The surface covered by this nanobody was mostly helical, with a loop at one edge. It mixed exposed nonpolar side chains, including a methionine and a phenylalanine, with polar and charged ones. The nanobody reached it with all three CDR loops and part of its framework.

The target was an HPt domain-containing protein from an unclassified Streptomyces: MSASALLELDRQLDSEDAAAVLAAAWDIFGMATKLAHSITFDEGSDELQAMIASQQCSEGQDRLPLPETSRPVTAPPPGPGAAGLAPYVRLLEHVSDALTRLSAGEVADEASARALVEVGELASGAARALSFVRGQ

The starting nanobody was: DVQLVESGGGLVQAGGSLGLSCAASGTIFRIARAGWYRQAPGKQREMVATSISRGLAFYADSAKGRFTISRDNAKNTVYLQMNSLKPEDTAVYYCNYLIQSVSGGYSLYWGQGTQVTVSS

Co-folded model of the target and the binder:
């Protein structure tokens, strides 16, 4: 079930509806915050990178509007090694791409576009940090 | 060059309250995240509460509704107010800062730990 929920969030990031994209991004940041916390003290984890990832995700979630509907997504336990984190890294990269797309859209004014770019940078930074938690 | 000092731990009866504080000294550009972690004997260290620079807080499920994290950025100090304490809250509590340098890099700093003991 949780893998299906991740696929649905990933698909929602490609929606034509900006509110749906922002809601998916909000949910992904919350899920990734919890994921990063859950692995921080695992044997072999890079604590610094895990804490950067969780901080970046928390910051990103804080900067997005609270969605009217969200799905509480519990991240499934990641698979072993760095490969087990790859789906979450890719999902955060997709968040960055989606927010960049919205920032260039006709509905964004200049201040809103800048804010979306900044949140996209937080997603990209979180993805990078998460990719280093278990080595690369 | 950054030092963290925790205070406020001690012995308290179940149902009681304690306030912890953690002051940072030294050259600090930006505290990106401050947090409280705890470790009971024989257990893995776990997150209790964190606060990002804008003040948004995140809590472990075991802490929600009982604990409150807050920050005083002017004093580089983070607080944890713990209410309705239970014996299972007995642990060494550590503060942790994620500090960002002017160049954008990050470093972690940990406090020395303060014992909290909750008697039944």
């Amino acid at each position: 079930m949780s893998a299906s929920a991740l696929l649905e969030l990933d698909r929602q990031l490609d929606s034509e509806d900006a509110a749906a994209v922002l809601a998916a991004a909000w949910d992904i940041f919350g899920m990734a915050t919890k994921l990063a916390h859950s692995i921080t003290f695992d044997e072999g984890s890079d604590e610094l990178q895990a804490m950067i990832a969780s901080q970046q995700c928390s910051e990103g979630q804080d900067r997005l509007p609270l969605p009217e509907t969200s799905r509480p997504v519990t991240a499934p336990p990641p698979g072993p090694g760095a490969a087990g984190l790859a789906p979450y890294v890719r999902l955060l990269e997709h968040v960055s791409d989606a927010l960049t797309r919205l920032s260039a859209g006709e509905v964004a004014d200049e201040a809103s576009a800048r804010a979306l770019v900044e949140v996209g940078e937080l997603a990209s930074g979180a993805a990078r940090a998460l990719s280093f938690v278990r080595g690369q | 060059d950054v030092q963290l000092v925790e205070s406020g731990g001690g012995l308290v009866q179940a149902g009681g309250s304690l306030g912890l504080s953690c002051a940072a000294s030294g050259t600090i550009f930006r505290i990106a995240r401050a947090g409280w972690y705890r470790q009971a004997p024989g257990k893995q260290r776990e997150m209790v509460a964190t606060s990002i620079s804008r003040g948004l807080a995140f809590y472990a499920d075991s802490a929600k509704g009982r604990f409150t994290i807050s920050r005083d950025n002017a004093k580089n100090t983070v607080y944890l107010q713990m209410n309705s304490l239970k014996p299972e809250d007995t642990a060494v509590y550590y503060c942790n800062y994620l500090i960002q340098s002017v160049s954008g890099g990050y470093s972690l700093y940990w406090g020395q730990g303060t014992q909290v003991t909750v008697s039944s």

All structures and binding outcomes here were computed, not measured in the lab. Residues are numbered sequentially along each chain, rather than by an antibody scheme. Each trial made one substitution in the nanobody and compared it with the reference, the best design up to that point.

## Trial 1: Ile52Val

With Ile52Val in CDR2, predicted affinity went down. The isoleucine had rested against the target's Ser58, Glu59 and Asp62, whereas valine, one carbon shorter, only grazed Ser58. The extra reach apparently mattered even on this polar stretch of helix. The starting design remained the reference.

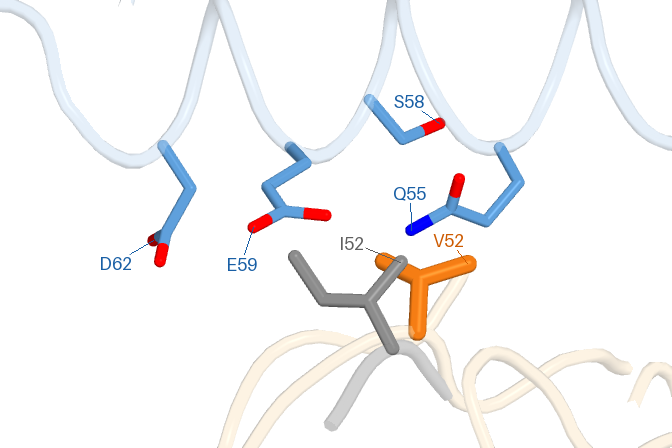
Ile52Val beside the target's Gln55, Ser58, Glu59 and Asp62, with the old side chain gray, the new one orange and target residues blue. Throughout, dashed lines are the polar contacts of just the one model drawn; the description keeps to bonds found in a majority of the models.

## Trial 2: Arg54Ser

Predicted binding after Arg54Ser, also in CDR2, was better than that of the reference. Arginine had formed a salt bridge with the target's Asp62, but it also sat near the target's Arg63. Serine hydrogen-bonded to Asp62 without bringing a positive charge, so relief from repulsion may have outweighed the lost salt bridge. This design became the reference.

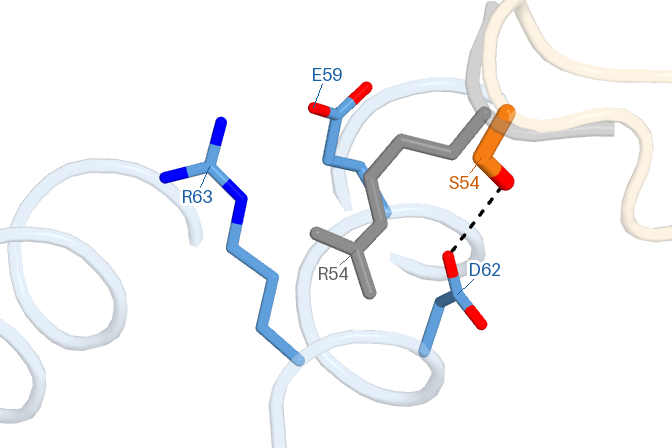
Arg54Ser with the target's Glu59, Asp62 and Arg63.

## Trial 3: Arg33Met

The complex bearing Arg33Met in CDR1 was modelled as tighter than the reference. Arginine had lain against the target's Met51 and Gln55, hydrogen-bonding to Ser54 and to the backbone of Met51. Methionine gave up those bonds but kept the packing, and the binder's Thr50 gained contact with the target's His37. An uncharged chain probably suited the surroundings of Met51 better. The new reference carried both Ser54 and Met33.

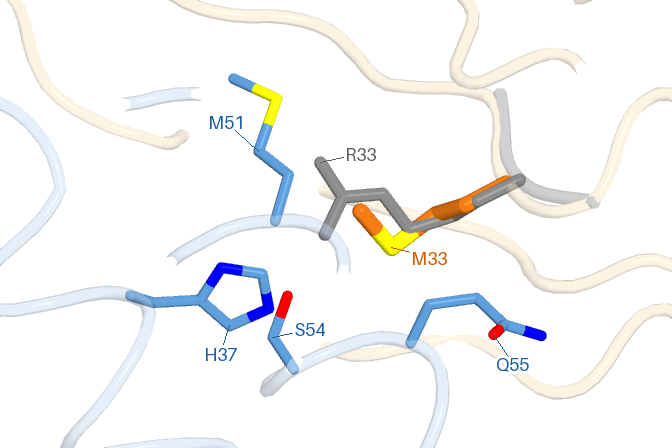
Arg33Met with the target's His37, Met51, Ser54 and Gln55.

## Trial 4: Leu108Arg

Leu108Arg in CDR3 sent predicted affinity sharply down. Leucine had covered the target's Glu47, Leu48 and Met51, while arginine engaged only Glu47, with which it formed a salt bridge. Contacts also shifted elsewhere: some appeared in CDR2, but the binder's Tyr37 left the target's Met51, and its Gln44 lost a hydrogen bond to the target's Phe41 backbone. The salt bridge seemingly could not pay for placing a charge beside a nonpolar patch.

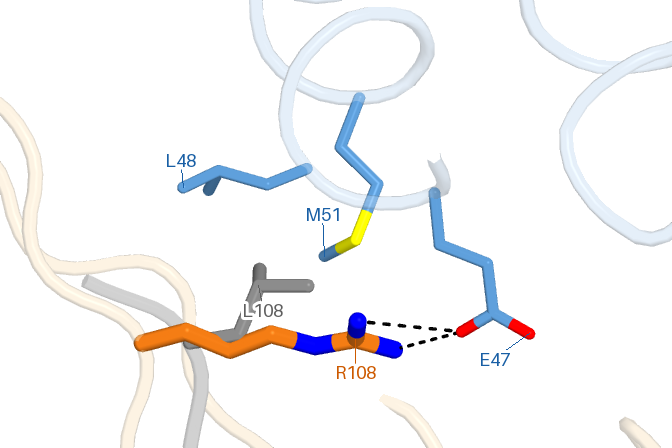
Leu108Arg with the target's Glu47, Leu48 and Met51.

## Trial 5: Phe58Leu

After Phe58Leu in CDR2, computed binding was on par with the reference. The ring had lain across the target's Thr33, Lys34 and His37, which leucine only brushed. The binder's Trp110 gained a hydrogen bond to the target's Glu47. Either that compensated or the ring contributed little, and the reference kept phenylalanine.

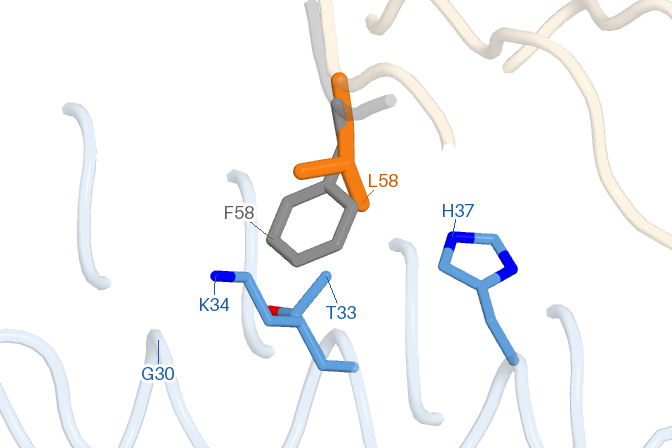
Phe58Leu with the target's Gly30, Thr33, Lys34 and His37.

## Trial 6: Phe58Tyr

The complex with Phe58Tyr was predicted to be about as tight as the reference. Tyrosine covered the same target residues, Thr33, Lys34 and His37, and its hydroxyl added no new interaction. Together with the leucine result, this suggested a tolerant position.

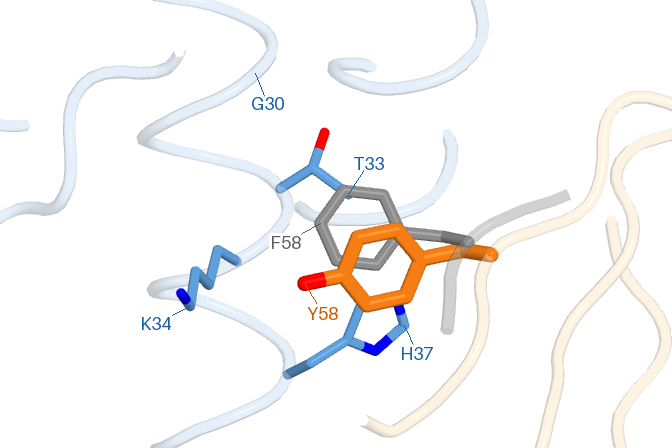
Phe58Tyr with the target's Gly30, Thr33, Lys34 and His37.

## Trial 7: Leu98Ala

Predicted affinity fell steeply with Leu98Ala in CDR3. Leucine had packed against the target's Ile52 and Gln55, and alanine made no lasting contact with the target. A new hydrogen bond from the binder's Tyr106 to Gln55 did not rescue the design. The position probably needed enough nonpolar bulk to reach the helix, and leucine stayed.

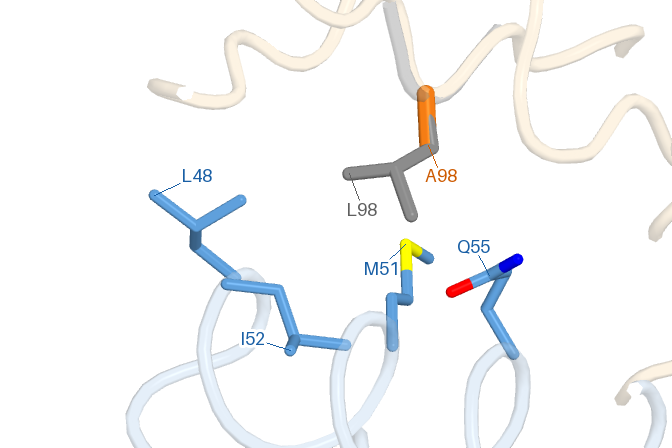
Leu98Ala with the target's Leu48, Met51, Ile52 and Gln55.

## Trial 8: Arg30Lys

Modelled binding after Arg30Lys in CDR1 matched that of the reference. Arginine had formed a salt bridge with the target's Glu59, while lysine, despite the same charge, found no steady partner. Exposed salt bridges often contribute little because water competes for both charges, which may have been the case here.

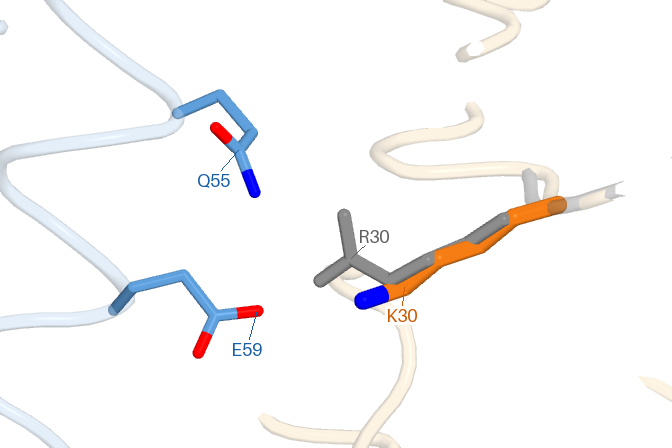
Arg30Lys with the target's Gln55 and Glu59.

## Trial 9: Leu108His

The complex bearing Leu108His was predicted to be far looser than the reference. Histidine kept none of leucine's contacts with the target's Glu47, Leu48 and Met51, and the nanobody shifted to a different pose. The binder's Tyr37 came off the target's Met51, its Ile52 came off Asp62, and its Gln44 lost the hydrogen bond to Phe41. A polar ring appeared to fit this patch poorly, as arginine had.

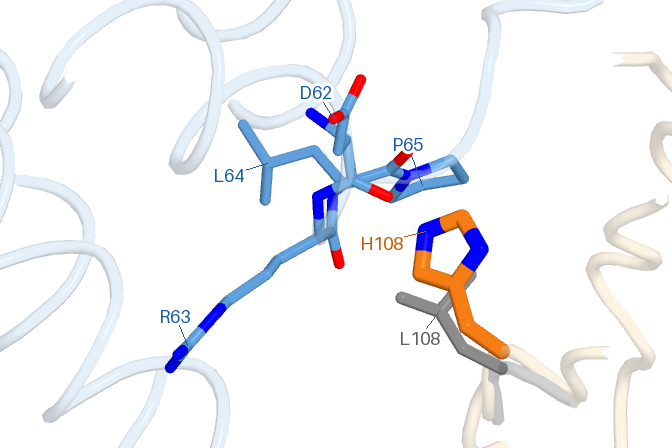
Leu108His, with the old binder laid onto the new pose, near the target's Asp62, Arg63, Leu64 and Pro65.

## Trial 10: Asn96Ile

Asn96Ile, at the base of CDR3, lowered predicted affinity. Both side chains touched the target's Met51, and the variant even gained a hydrogen bond between the binder's Tyr37 and the target's His37. These contacts did not explain the decline. A more hydrophobic residue beside methionine was no automatic improvement, and asparagine stayed.

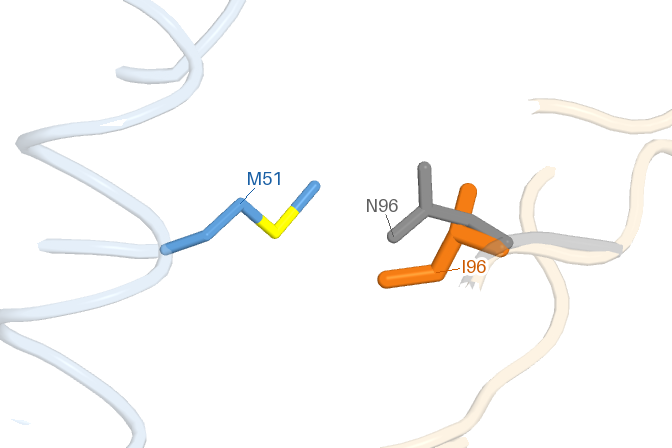
Asn96Ile with the target's Met51.

## Trial 11: Asn96Glu

Computed binding after Asn96Glu was much worse than that of the reference. Glutamate still touched the target's Met51 but brought a negative charge close to the target's Glu47. The surrounding contacts rearranged as they had with Leu108Arg, including the loss of the binder's Met33 contact with the target's Gln55. Repulsion, along with the cost of burying a charge, plausibly made this more damaging than isoleucine.

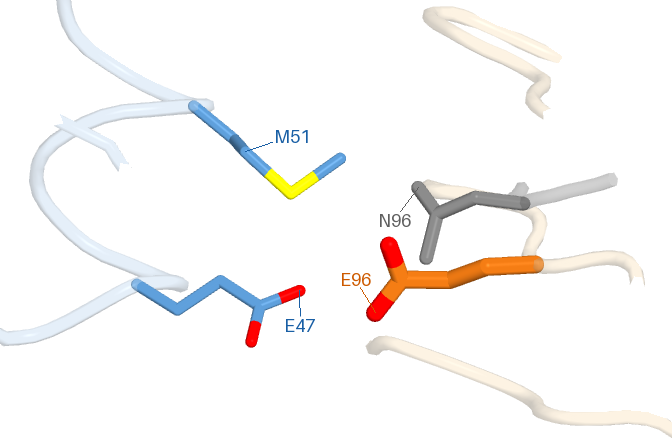
Asn96Glu with the target's Glu47 and Met51.

## Trial 12: Leu56Gly

With Leu56Gly in CDR2, the modelled complex was about as tight as the reference. Leucine had leaned on the target's Asp62, which glycine hardly reached. The binder's Ser53 and Ser54 formed new hydrogen bonds to the target's Glu59, while its Thr50 lost contact with His37. Gains and losses may have cancelled as the loop adjusted, and the reference kept leucine.

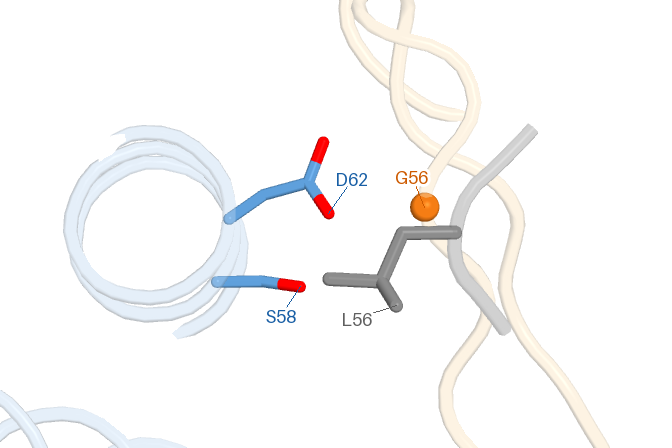
Leu56Gly with the target's Ser58 and Asp62.

## Trial 13: Ser107Arg

Predicted affinity stayed flat with Ser107Arg in CDR3. Serine and arginine each only skimmed the target's Leu48. The side chain that had been so costly at neighbouring position 108 was tolerated here, presumably because it lay mostly outside the interface.

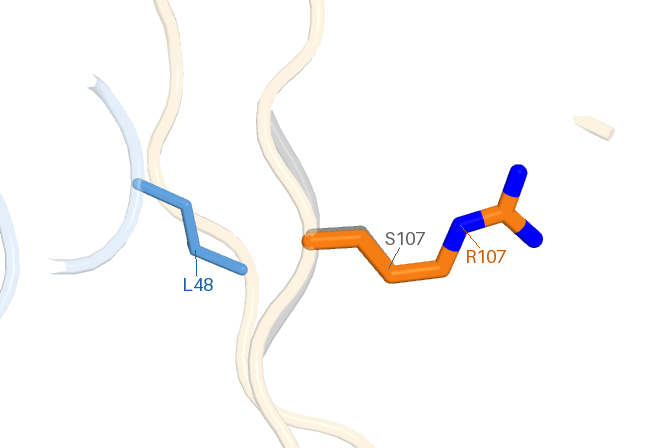
Ser107Arg with the target's Leu48.

## Trial 14: Arg30Gln

After Arg30Gln, predicted binding was comparable to that of the reference. The salt bridge to the target's Glu59 disappeared and glutamine made no steady contact, although the binder's Ser53 picked up a hydrogen bond to Glu59. Taken with the lysine trial, this suggested that neither the salt bridge nor the positive charge was essential.

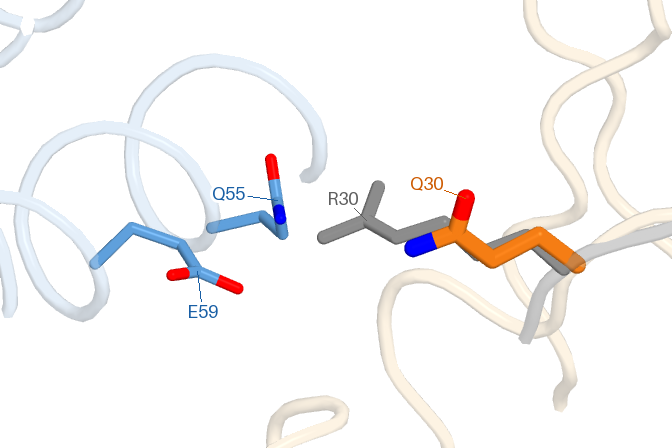
Arg30Gln with the target's Gln55 and Glu59.

## Trial 15: Leu108Asp

The complex bearing Leu108Asp was predicted to be much weaker than the reference. The variant could not be placed on the target with confidence, so there were no reliable new contacts to read. In leucine's old location, aspartate would have faced the target's Glu47 with a like charge and offered little to Leu48 and Met51, which is a plausible explanation.

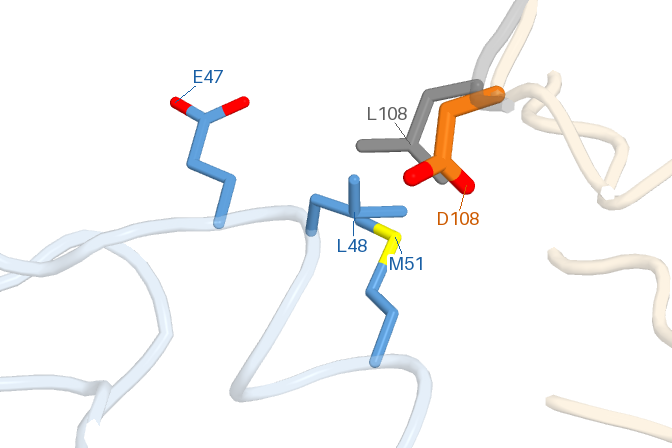
Leu108Asp, laid onto the earlier design's pose, with the target's Glu47, Leu48 and Met51.

## Trial 16: Ser107Ala

Ser107Ala left predicted affinity essentially unchanged. Alanine, like serine, made only glancing contact with the target's Leu48. The hydroxyl seemed dispensable, consistent with a position at the margin of the interface.

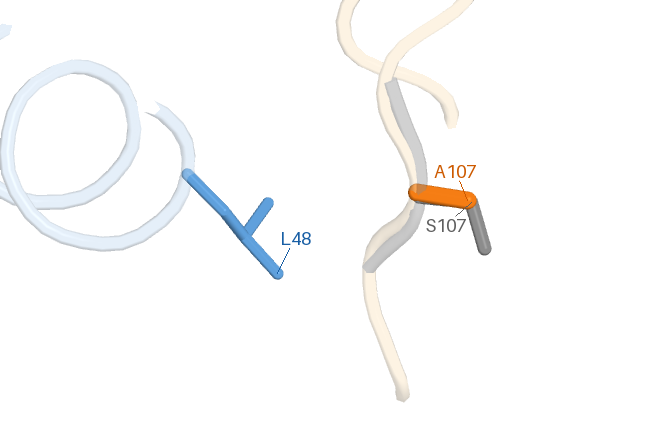
Ser107Ala with the target's Leu48.

## Trial 17: Leu108Ala

Computed binding after Leu108Ala was level with that of the reference. Alanine only grazed the target's Leu48 and Met51. The binder's Tyr37 lost contact with Met51, but its Leu98 gained it, perhaps compensating. This sharpened the lesson of position 108: the large losses with arginine, histidine and aspartate probably came from introducing polar or charged groups, more than from removing leucine's bulk. The reference stood.

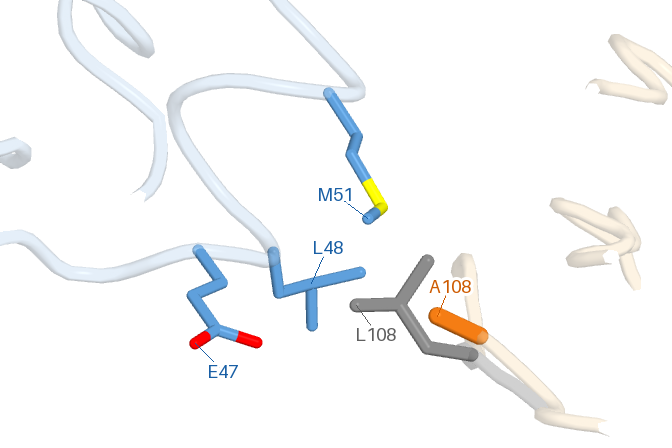
Leu108Ala with the target's Glu47, Leu48 and Met51.

## The final design

The best design overall came from trial 3 and carried Arg54Ser and Arg33Met. It was predicted to bind far better than the starting nanobody, with a confidently modelled interface.

Its sequence was: DVQLVESGGGLVQAGGSLGLSCAASGTIFRIAMAGWYRQAPGKQREMVATSISSGLAFYADSAKGRFTISRDNAKNTVYLQMNSLKPEDTAVYYCNYLIQSVSGGYSLYWGQGTQVTVSS

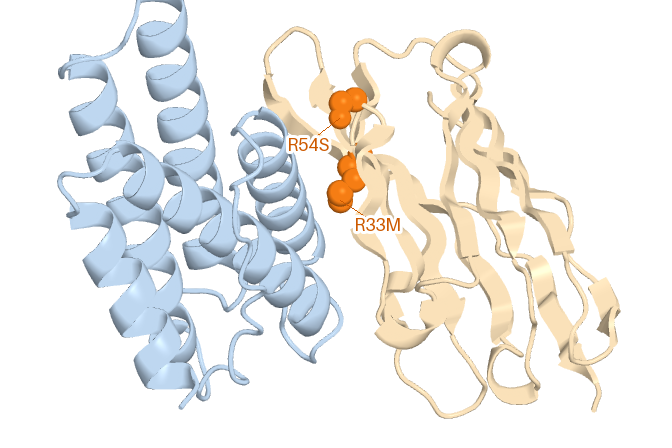
The whole final complex, with the target pale blue, the binder pale orange and the side chains at substituted positions 33 and 54 as orange spheres.

## What this target wants from a binder

The predictions favor uncharged side chains around the target's Leu48, Met51, Ile52 and Gln55. On the binder, that means methionine over arginine at 33, a substantial nonpolar residue such as leucine at 98, and asparagine over isoleucine or glutamate at 96. Position 108 accepted leucine or alanine. Polar or charged groups there are best avoided, even with a salt bridge on offer, as is a negative charge near the target's Glu47.

Farther along the helix, the models favor isoleucine over valine at binder position 52, and a small, neutral hydrogen-bonding residue at 54 that meets the target's Asp62 without putting a positive charge near Arg63. The binder's framework residues Tyr37, Gln44, Arg45 and Trp110 surrounded the target's Phe41, but they were never substituted, so their contribution remains untested. Binder positions 30, 56, 58 and 107 tolerated every replacement tried, with no predicted gain.